# What makes a minibinder better against rhodocytin subunit beta?

The target is the beta subunit of rhodocytin, a snaclec (snake C-type lectin-like protein) from the venom of Calloselasma rhodostoma.

Target sequence: DCPSGWSSYEGHCYKPFNEPKNWADAERFCKLQPKHSHLVSFQSAEEADFVVKLTRPRLKANLVWMGLSNIWHGCNWQWSDGARLNYKDWQEQSECLAFRGVHTEWLNMDCSSTCSFVCKFKA

Starting minibinder, 88 residues: MRREFLRAPSKEEPSEEQIKALLFLIAFRELKGRNLRVVAEKIDENTYRGRIYRNSEEPLLVITIRILRKRREGDELVFDLEIEIEPN

In silico complex, binder last:
Amino acid sequence: DCPSGWSSYEGHCYKPFNEPKNWADAERFCKLQPKHSHLVSFQSAEEADFVVKLTRPRLKANLVWMGLSNIWHGCNWQWSDGARLNYKDWQEQSECLAFRGVHTEWLNMDCSSTCSFVCKFKA
Amino acid sequence: MRREFLRAPSKEEPSEEQIKALLFLIAFRELKGRNLRVVAEKIDENTYRGRIYRNSEEPLLVITIRILRKRREGDELVFDLEIEIEPN
Repeated sequence: DCPSGWSSYEGHCYKPFNEPKNWADAERFCKLQPKHSHLVSFQSAEEADFVVKLTRPRLKANLVWMGLSNIWHGCNWQWSDGARLNYKDWQEQSECLAFRGVHTEWLNMDCSSTCSFVCKFKA
Repeated sequence: MRREFLRAPSKEEPSEEQIKALLFLIAFRELKGRNLRVVAEKIDENTYRGRIYRNSEEPLLVITIRILRKRREGDELVFDLEIEIEPN
């Protein structure tokens, strides 16, 4: 089960934090939680819907940071010309992802901007 | 209209989350700039459509991603993805 103050879904624990932080600070904050969590990323639309429902009554702003590395970990996708899919290059250009109050709407933001966030760890 | 193809070796079928992230990466490549909104929809089992907006209710770009086939290469699965990019 999840620690007090954390919500459970499909073997993972989630906690929203309303105090806005830039992306790097938010990820660091999640990593320093007792369970070594990370900024939330979604494995399914159902998970995303759960997280949206969790954040809506608890966060004042509708913009919420997303974790980036877990989406593409271990990925070795290639374009037909042989070039690799390289998601890290654009992140190094200070572009970070956030979601609005619906799970299908994502937008890019400057990583130095501040947003509320959700930490996630596997129980 | 432009078509591109992506070879996706994976231990399992690409997740909806990975497909949505791909839509965003393509949108950023095509449009650059901040405050791009990507709205994704699963059309059917193998097809996703992303509509990309900025400051208008009309999309700047529509991207369709189709999983064309799955095949085995050694001990990995490989998914062939077709990416269709519509202007406007």

The site includes a target loop around Trp77 and Trp79, which pairs with the binder's first strand, and a stretch from Thr104 to Asn108, which pairs with its second. The binder's first helix lies against target residues including Phe42, Ile71, Trp72 and Trp90.

All structures and binding changes here are computed predictions, not experimental observations. Each mutant is made from, and compared with, the working design, meaning the best design so far.

## 1. Alanine 8 to arginine

Ala8, in the binder's first strand, rests against target Trp77. Imagine changing only alanine 8 to arginine. How would affinity compare?

Prediction: Lower than that of the starting design, which stays. No reliable bound arrangement emerges, so contacts cannot explain the loss. A long, charged side chain may fit poorly beside the tryptophan.

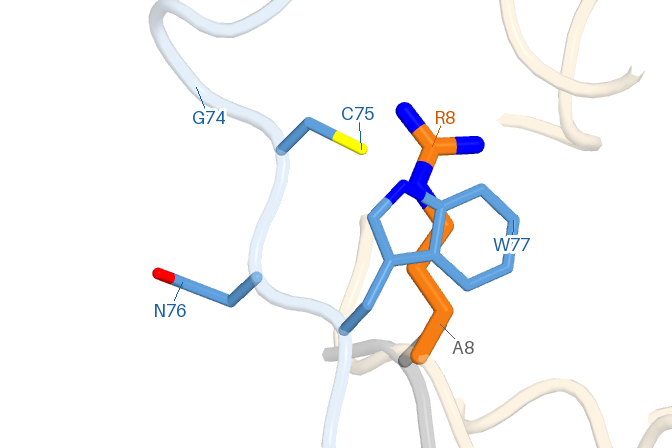
Alanine 8 to arginine, with the old side chain in gray, the new one in orange, and target Gly74, Cys75, Asn76 and Trp77 in blue. Dashes in these pictures mark polar contacts in a single prediction; a bond that most other predictions lack is treated as absent in the text.

## 2. Glutamate 17 to leucine

Glu17, in the binder's first helix, touches target Phe42 and Gln43. Would glutamate 17 to leucine be worth keeping?

Prediction: Yes, modelled binding improves greatly, and this becomes the working design. Leu17 keeps both neighbours and adds target Ser44, while other helix contacts shift. A nonpolar side chain probably suits the surface around Phe42 better than a charge that is costly to remove from water.

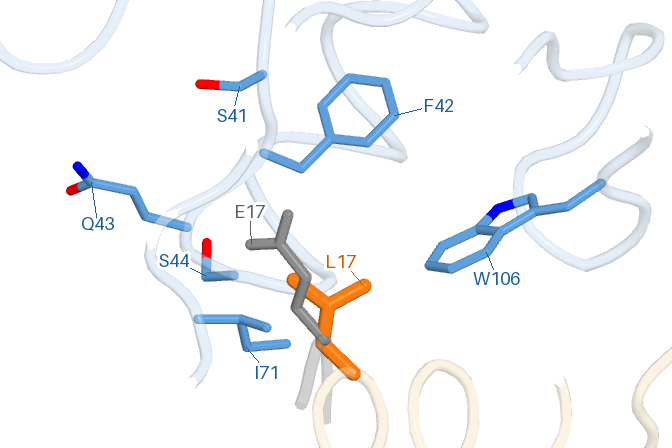
Glutamate 17 to leucine, with target Phe42, Gln43, Ser44, Ile71 and Trp106.

## 3. Valine 39 to histidine

Val39, in the binder's second strand, lies against target Glu105. Would valine 39 to histidine make binding worse or better?

Prediction: Neither, so valine stays. His39 only grazes target Thr104 and Glu105, suggesting that the ring finds little extra surface to use.

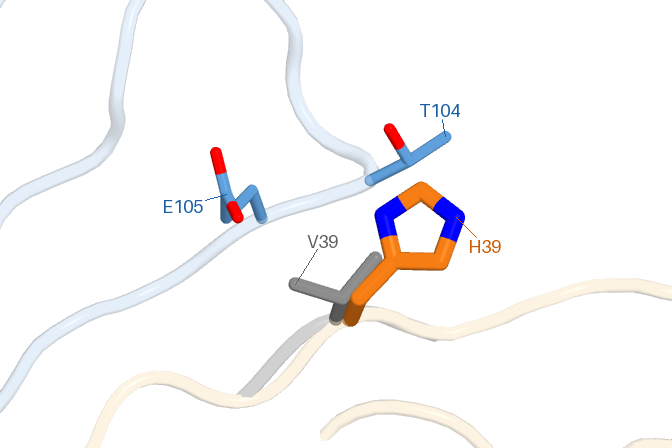
Valine 39 to histidine, beside target Thr104 and Glu105.

## 4. Leucine 22 to tyrosine

The binder's helix residue Leu22 contacts target Trp72. Is the leucine 22 to tyrosine mutant better, worse or the same?

Prediction: Far worse, and leucine is retained. The mutant cannot be placed on the target with confidence. One possibility is that the larger ring and its hydroxyl disturb the seating of the helix.

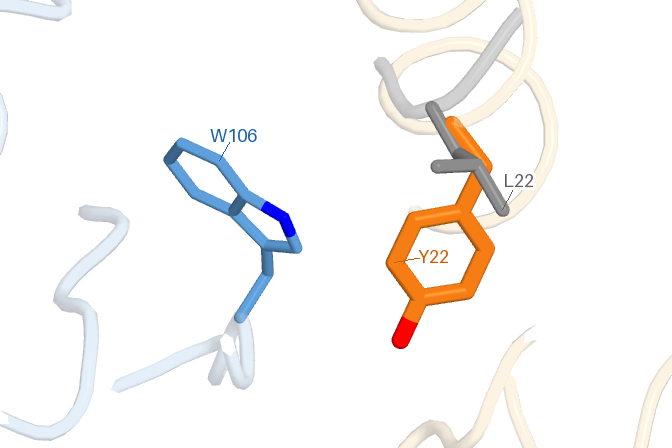
Leucine 22 to tyrosine, with the old binder overlaid on the new pose and target Trp106 drawn.

## 5. Alanine 8 to arginine, asparagine 35 to leucine

Binder Ala8 touches target Trp77, while Asn35, in the binder's second strand, hydrogen-bonds through its backbone to target Asn108. Is alanine 8 to arginine with asparagine 35 to leucine likely to strengthen binding?

Prediction: No, it probably weakens it greatly, and neither is kept. There is no dependable structure to interpret. Arginine is already unfavorable in mutant 1, but the leucine's share of the loss is unknown.

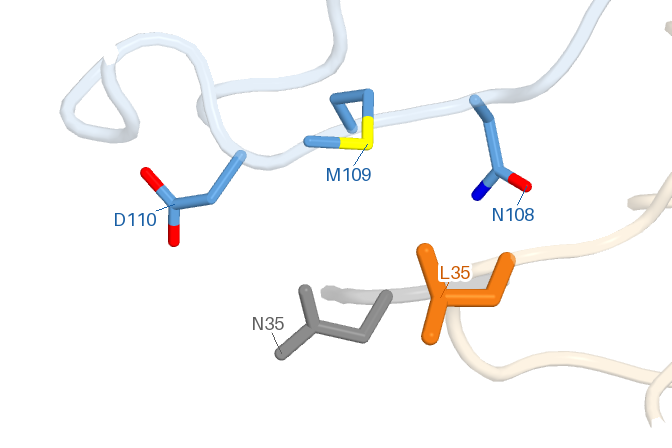
Asparagine 35 to leucine, near target Asn108, Met109 and Asp110.

## 6. Leucine 6 to methionine

Leu6, in the binder's first strand, lies along target Trp77, Gln78 and Trp79. Imagine changing just leucine 6 to methionine. How would affinity compare?

Prediction: Roughly unchanged, so the working design stands. Met6 still meets both tryptophans, which seem to accept either nonpolar side chain.

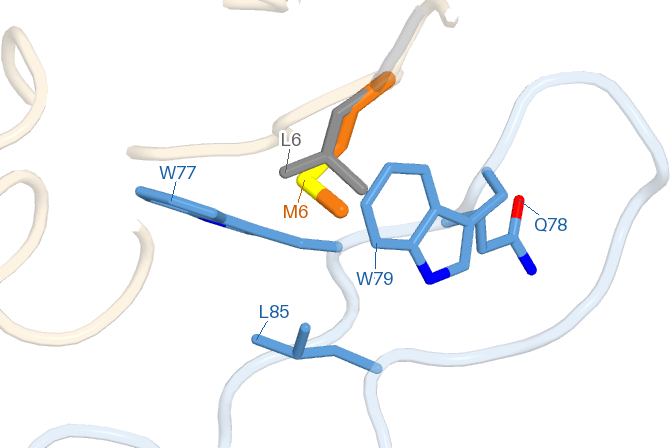
Leucine 6 to methionine, with target Trp77, Gln78, Trp79 and Leu85.

## 7. Leucine 36 to phenylalanine

The backbone of Leu36, in the binder's second strand, hydrogen-bonds to target Asn108. Would leucine 36 to phenylalanine be worth adopting?

Prediction: No, computed binding declines. Phe36 preserves the backbone pairing and leans on Asn108, but a further hydrogen bond to that residue disappears. Binder Leu17 also loses target Phe42 and Gln43, so the bulky ring may displace the binder.

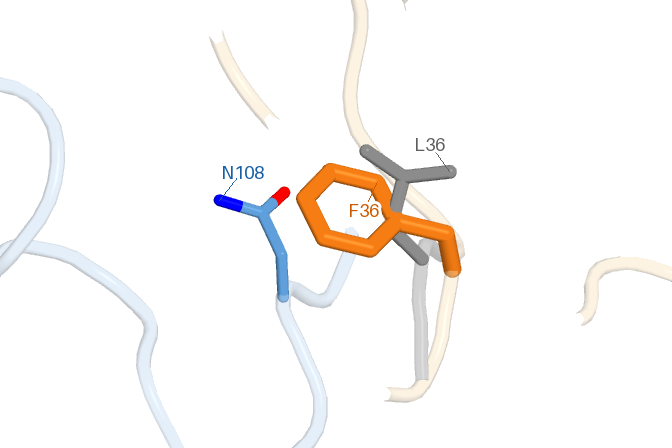
Leucine 36 to phenylalanine, beside target Asn108.

## 8. Phenylalanine 24 to tryptophan

Phe24, on the binder's helix, sits against target Trp90, Leu97 and Asn108. Would phenylalanine 24 to tryptophan help or hurt binding?

Prediction: Neither, and phenylalanine stays. Trp24 adds contact with target Trp106 and a hydrogen bond to the backbone of target Gln93. Losses elsewhere, including binder Leu17 against target Phe42 and Ser44, may cancel those gains.

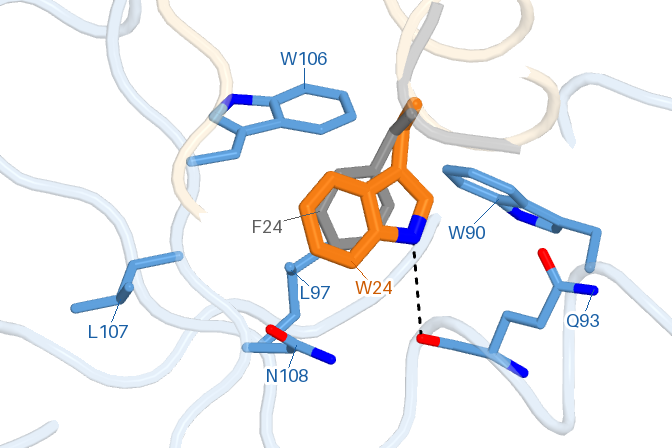
Phenylalanine 24 to tryptophan, among target Trp90, Gln93, Leu97, Trp106 and Asn108.

## 9. Phenylalanine 28 to leucine, valine 39 to leucine

The binder's helix residue Phe28 touches target Gln93, and its Val39 touches target Glu105. With phenylalanine 28 to leucine and valine 39 to leucine, is binding better, worse or the same?

Prediction: About the same, and neither is carried forward. Both contacts persist and Leu39 reaches target His103, but binder Ala40 loses its backbone bond to target Thr104. The changes may roughly balance.

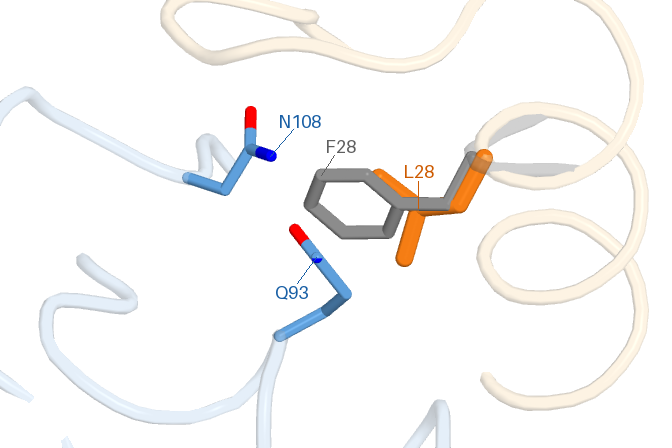
Phenylalanine 28 to leucine, with target Gln93 and Asn108.

## 10. Leucine 6 to methionine, leucine 17 to methionine

Binder Leu6 contacts target Trp77, Gln78 and Trp79, and binder Leu17 contacts target Phe42, Gln43 and Ser44. Is changing both leucines to methionine likely to strengthen binding?

Prediction: Yes, likely, and both enter the working design. All these contacts remain, and Met17 also reaches target Ile71. Since methionine 6 alone is neutral in mutant 6, the longer, flexible chain at 17 probably supplies the gain, though the two could cooperate.

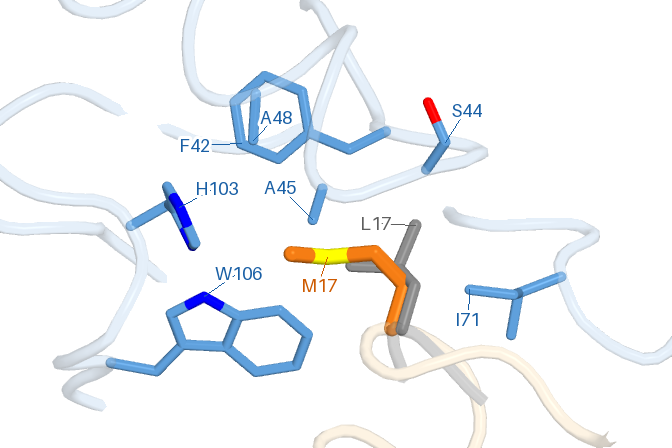
Leucine 17 to methionine, with target Phe42, Ser44, Ala45, Ala48 and Ile71.

## 11. Lysine 20 to histidine, leucine 36 to glutamine

Lys20, on the binder's helix, hydrogen-bonds to the backbone of target His103 and rests on target Trp106. Binder Leu36 pairs with target Asn108. Imagine lysine 20 to histidine together with leucine 36 to glutamine. How would affinity compare?

Prediction: Much lower, so both are dropped. His20 touches target Thr104 and Trp106 but loses the His103 bond. Gln36 keeps the backbone pairing while losing a further bond to Asn108. Either loss could matter, and this mutant cannot separate them.

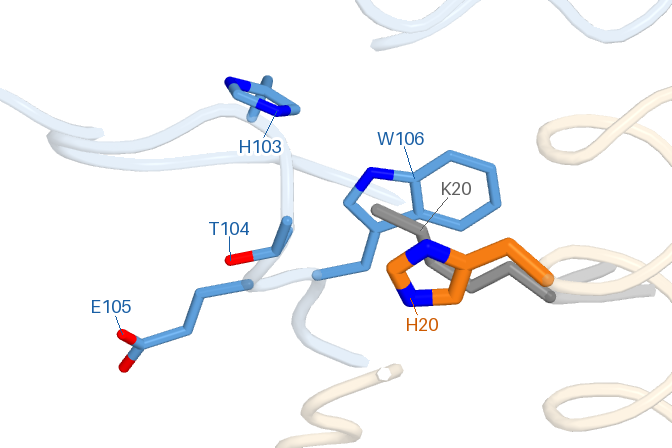
Lysine 20 to histidine, with target His103, Thr104, Glu105 and Trp106.

## 12. Alanine 8 to isoleucine, leucine 25 to methionine

Binder Ala8 meets target Trp77, and Leu25 on the binder's helix meets target Trp72, Leu85 and Asp89. Would alanine 8 to isoleucine plus leucine 25 to methionine be worth keeping?

Prediction: No, expected binding falls sharply. Ile8 still touches Trp77, and Met25 contacts target Leu85 and Trp90. Binder Pro9 comes away from target Asn76 and Trp77, which would fit crowding at position 8, but either substitution could be responsible.

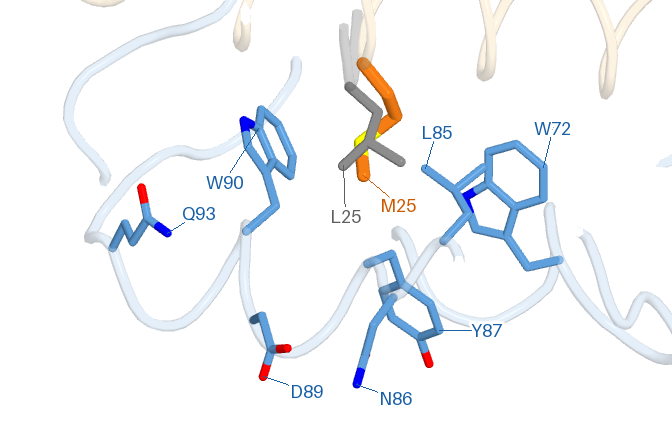
Leucine 25 to methionine, among target Trp72, Leu85, Asp89 and Trp90.

## 13. Proline 9 to phenylalanine, leucine 36 to isoleucine

Pro9, in the binder's first strand, lies against target Asn76 and Trp77, while binder Leu36 pairs with target Asn108. Would proline 9 to phenylalanine with leucine 36 to isoleucine make binding worse or better?

Prediction: Neither, leaving the working design unchanged. Unlike proline, Phe9 has a backbone NH to donate, and it forms a backbone bond with Asn76. Ile36 stays paired. Binder Gln18 loses its hydrogen bond to target Ile71, perhaps offsetting the gain.

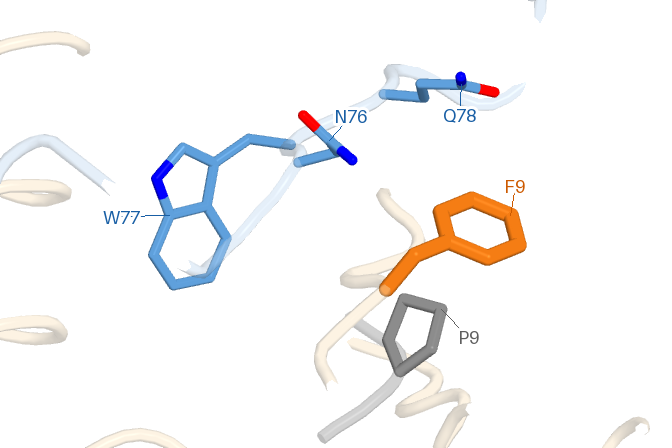
Proline 9 to phenylalanine, with target Asn76, Trp77 and Gln78.

## 14. Leucine 36 to phenylalanine, with methionines 6 and 17

Binder Leu36 still hydrogen-bonds to target Asn108. With both methionines present, is the leucine 36 to phenylalanine mutant better, worse or the same?

Prediction: Far worse, so leucine remains. Phe36 again keeps the pairing but trades another hydrogen bond for contact with Asn108. Binder Arg34 also loses its hold on target Glu95 and Asn108, suggesting that the ring unsettles this stretch.

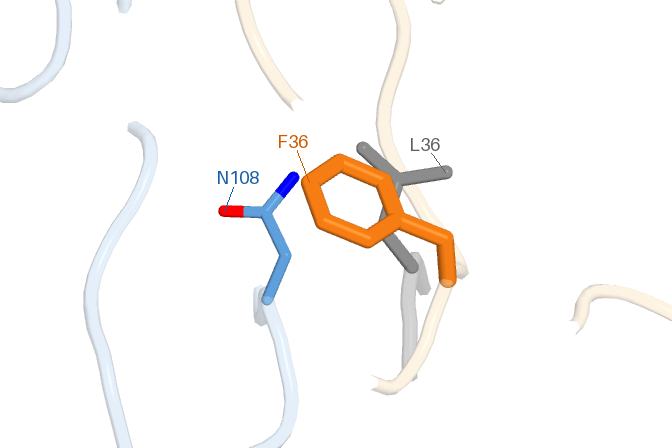
Leucine 36 to phenylalanine, next to target Asn108.

## 15. Methionine 17 to glutamate

Binder Met17 touches target Phe42, Gln43, Ser44 and Ile71. Is methionine 17 to glutamate, restoring the starting residue, likely to strengthen binding?

Prediction: No, it probably weakens it greatly, and methionine stays. Glu17 retains only Phe42. Together with mutant 2, this suggests that the patch prefers a nonpolar side chain to a negative charge.

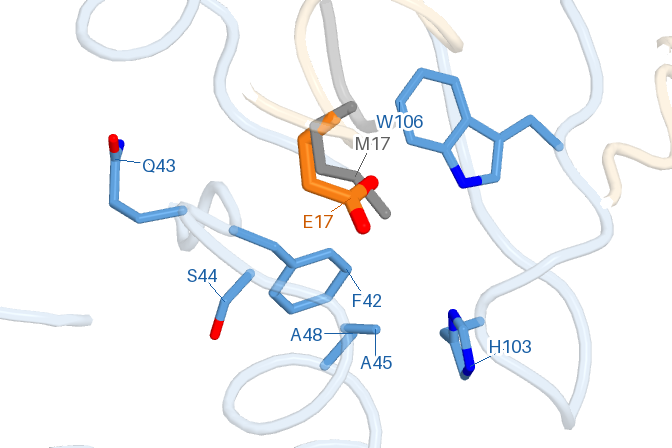
Methionine 17 to glutamate, with target Phe42, Gln43, Ser44 and Ala45.

## 16. Alanine 40 to serine

Ala40, in the binder's second strand, pairs backbone to backbone with target Thr104. Imagine changing only alanine 40 to serine. How would affinity compare?

Prediction: Slightly higher, and serine joins the working design. Ser40 keeps the pairing, and its hydroxyl adds a hydrogen bond to the Thr104 backbone, a plausible source of the small gain.

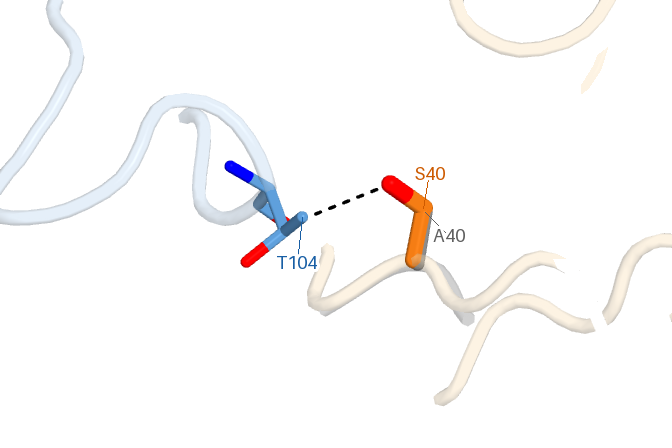
Alanine 40 to serine, beside target Thr104.

## 17. Leucine 36 to isoleucine

Binder Leu36 holds target Asn108 through backbone hydrogen bonds. Would leucine 36 to isoleucine on its own be worth keeping?

Prediction: Not especially; modelled binding barely changes, and leucine stays. Ile36 preserves those bonds, probably because an aliphatic side chain of equal size leaves the strand undisturbed.

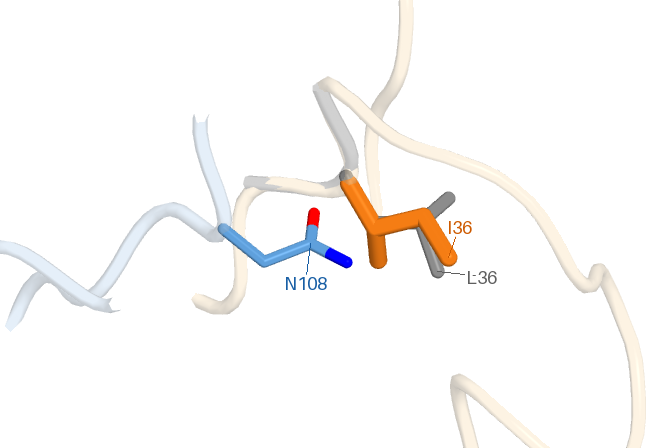
Leucine 36 to isoleucine, beside target Asn108.

## Which design comes out best?

Mutant 16 does, carrying leucine 6 to methionine, glutamate 17 to methionine and alanine 40 to serine. It is predicted to bind far better than the starting design, with moderate confidence in the modelled interface.

Final sequence: MRREFMRAPSKEEPSEMQIKALLFLIAFRELKGRNLRVVSEKIDENTYRGRIYRNSEEPLLVITIRILRKRREGDELVFDLEIEIEPN

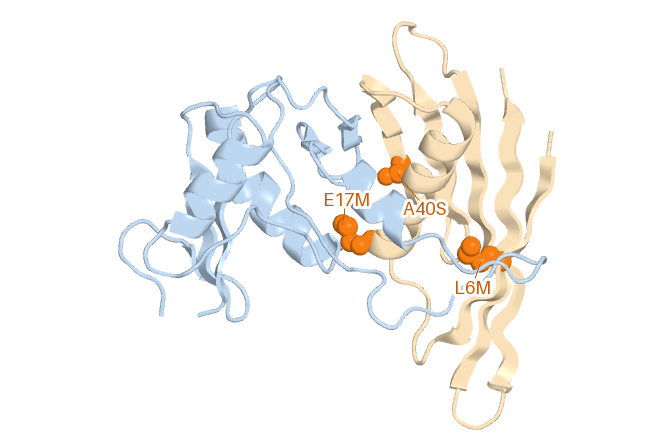
The whole final complex, with the target in pale blue, the binder in pale orange and side chains that differ from the start as orange spheres.

## What does this target want from a binder?

The predictions favor two paired strands and a largely nonpolar helix face. Binder positions 5 and 7 bond to the backbone of target Ser80 and Gln78, while positions 35, 36, 38 and 40 pair with target Asn108, Trp106 and Thr104. On the binder's helix, Ala21, Leu22, Phe24 and Leu25 cover target Trp72, Leu85, Trp90 and Leu97, and binder Gln18 and Lys20 add hydrogen bonds.

The clearest predicted preference is for a nonpolar side chain at binder position 17, beside target Phe42, with methionine the best of those tried. Serine at 40 offers a slight advantage. Leucine or methionine suits position 6, and leucine or isoleucine suits 36. Larger side chains at 24 and 39 bring no computed benefit, even when they add contacts.

The predictions argue against glutamate at 17, arginine at 8, tyrosine at 22 and phenylalanine at 36. They also disfavor histidine 20 with glutamine 36, isoleucine 8 with methionine 25, and arginine 8 with leucine 35, although those results apply to the pairs as a whole.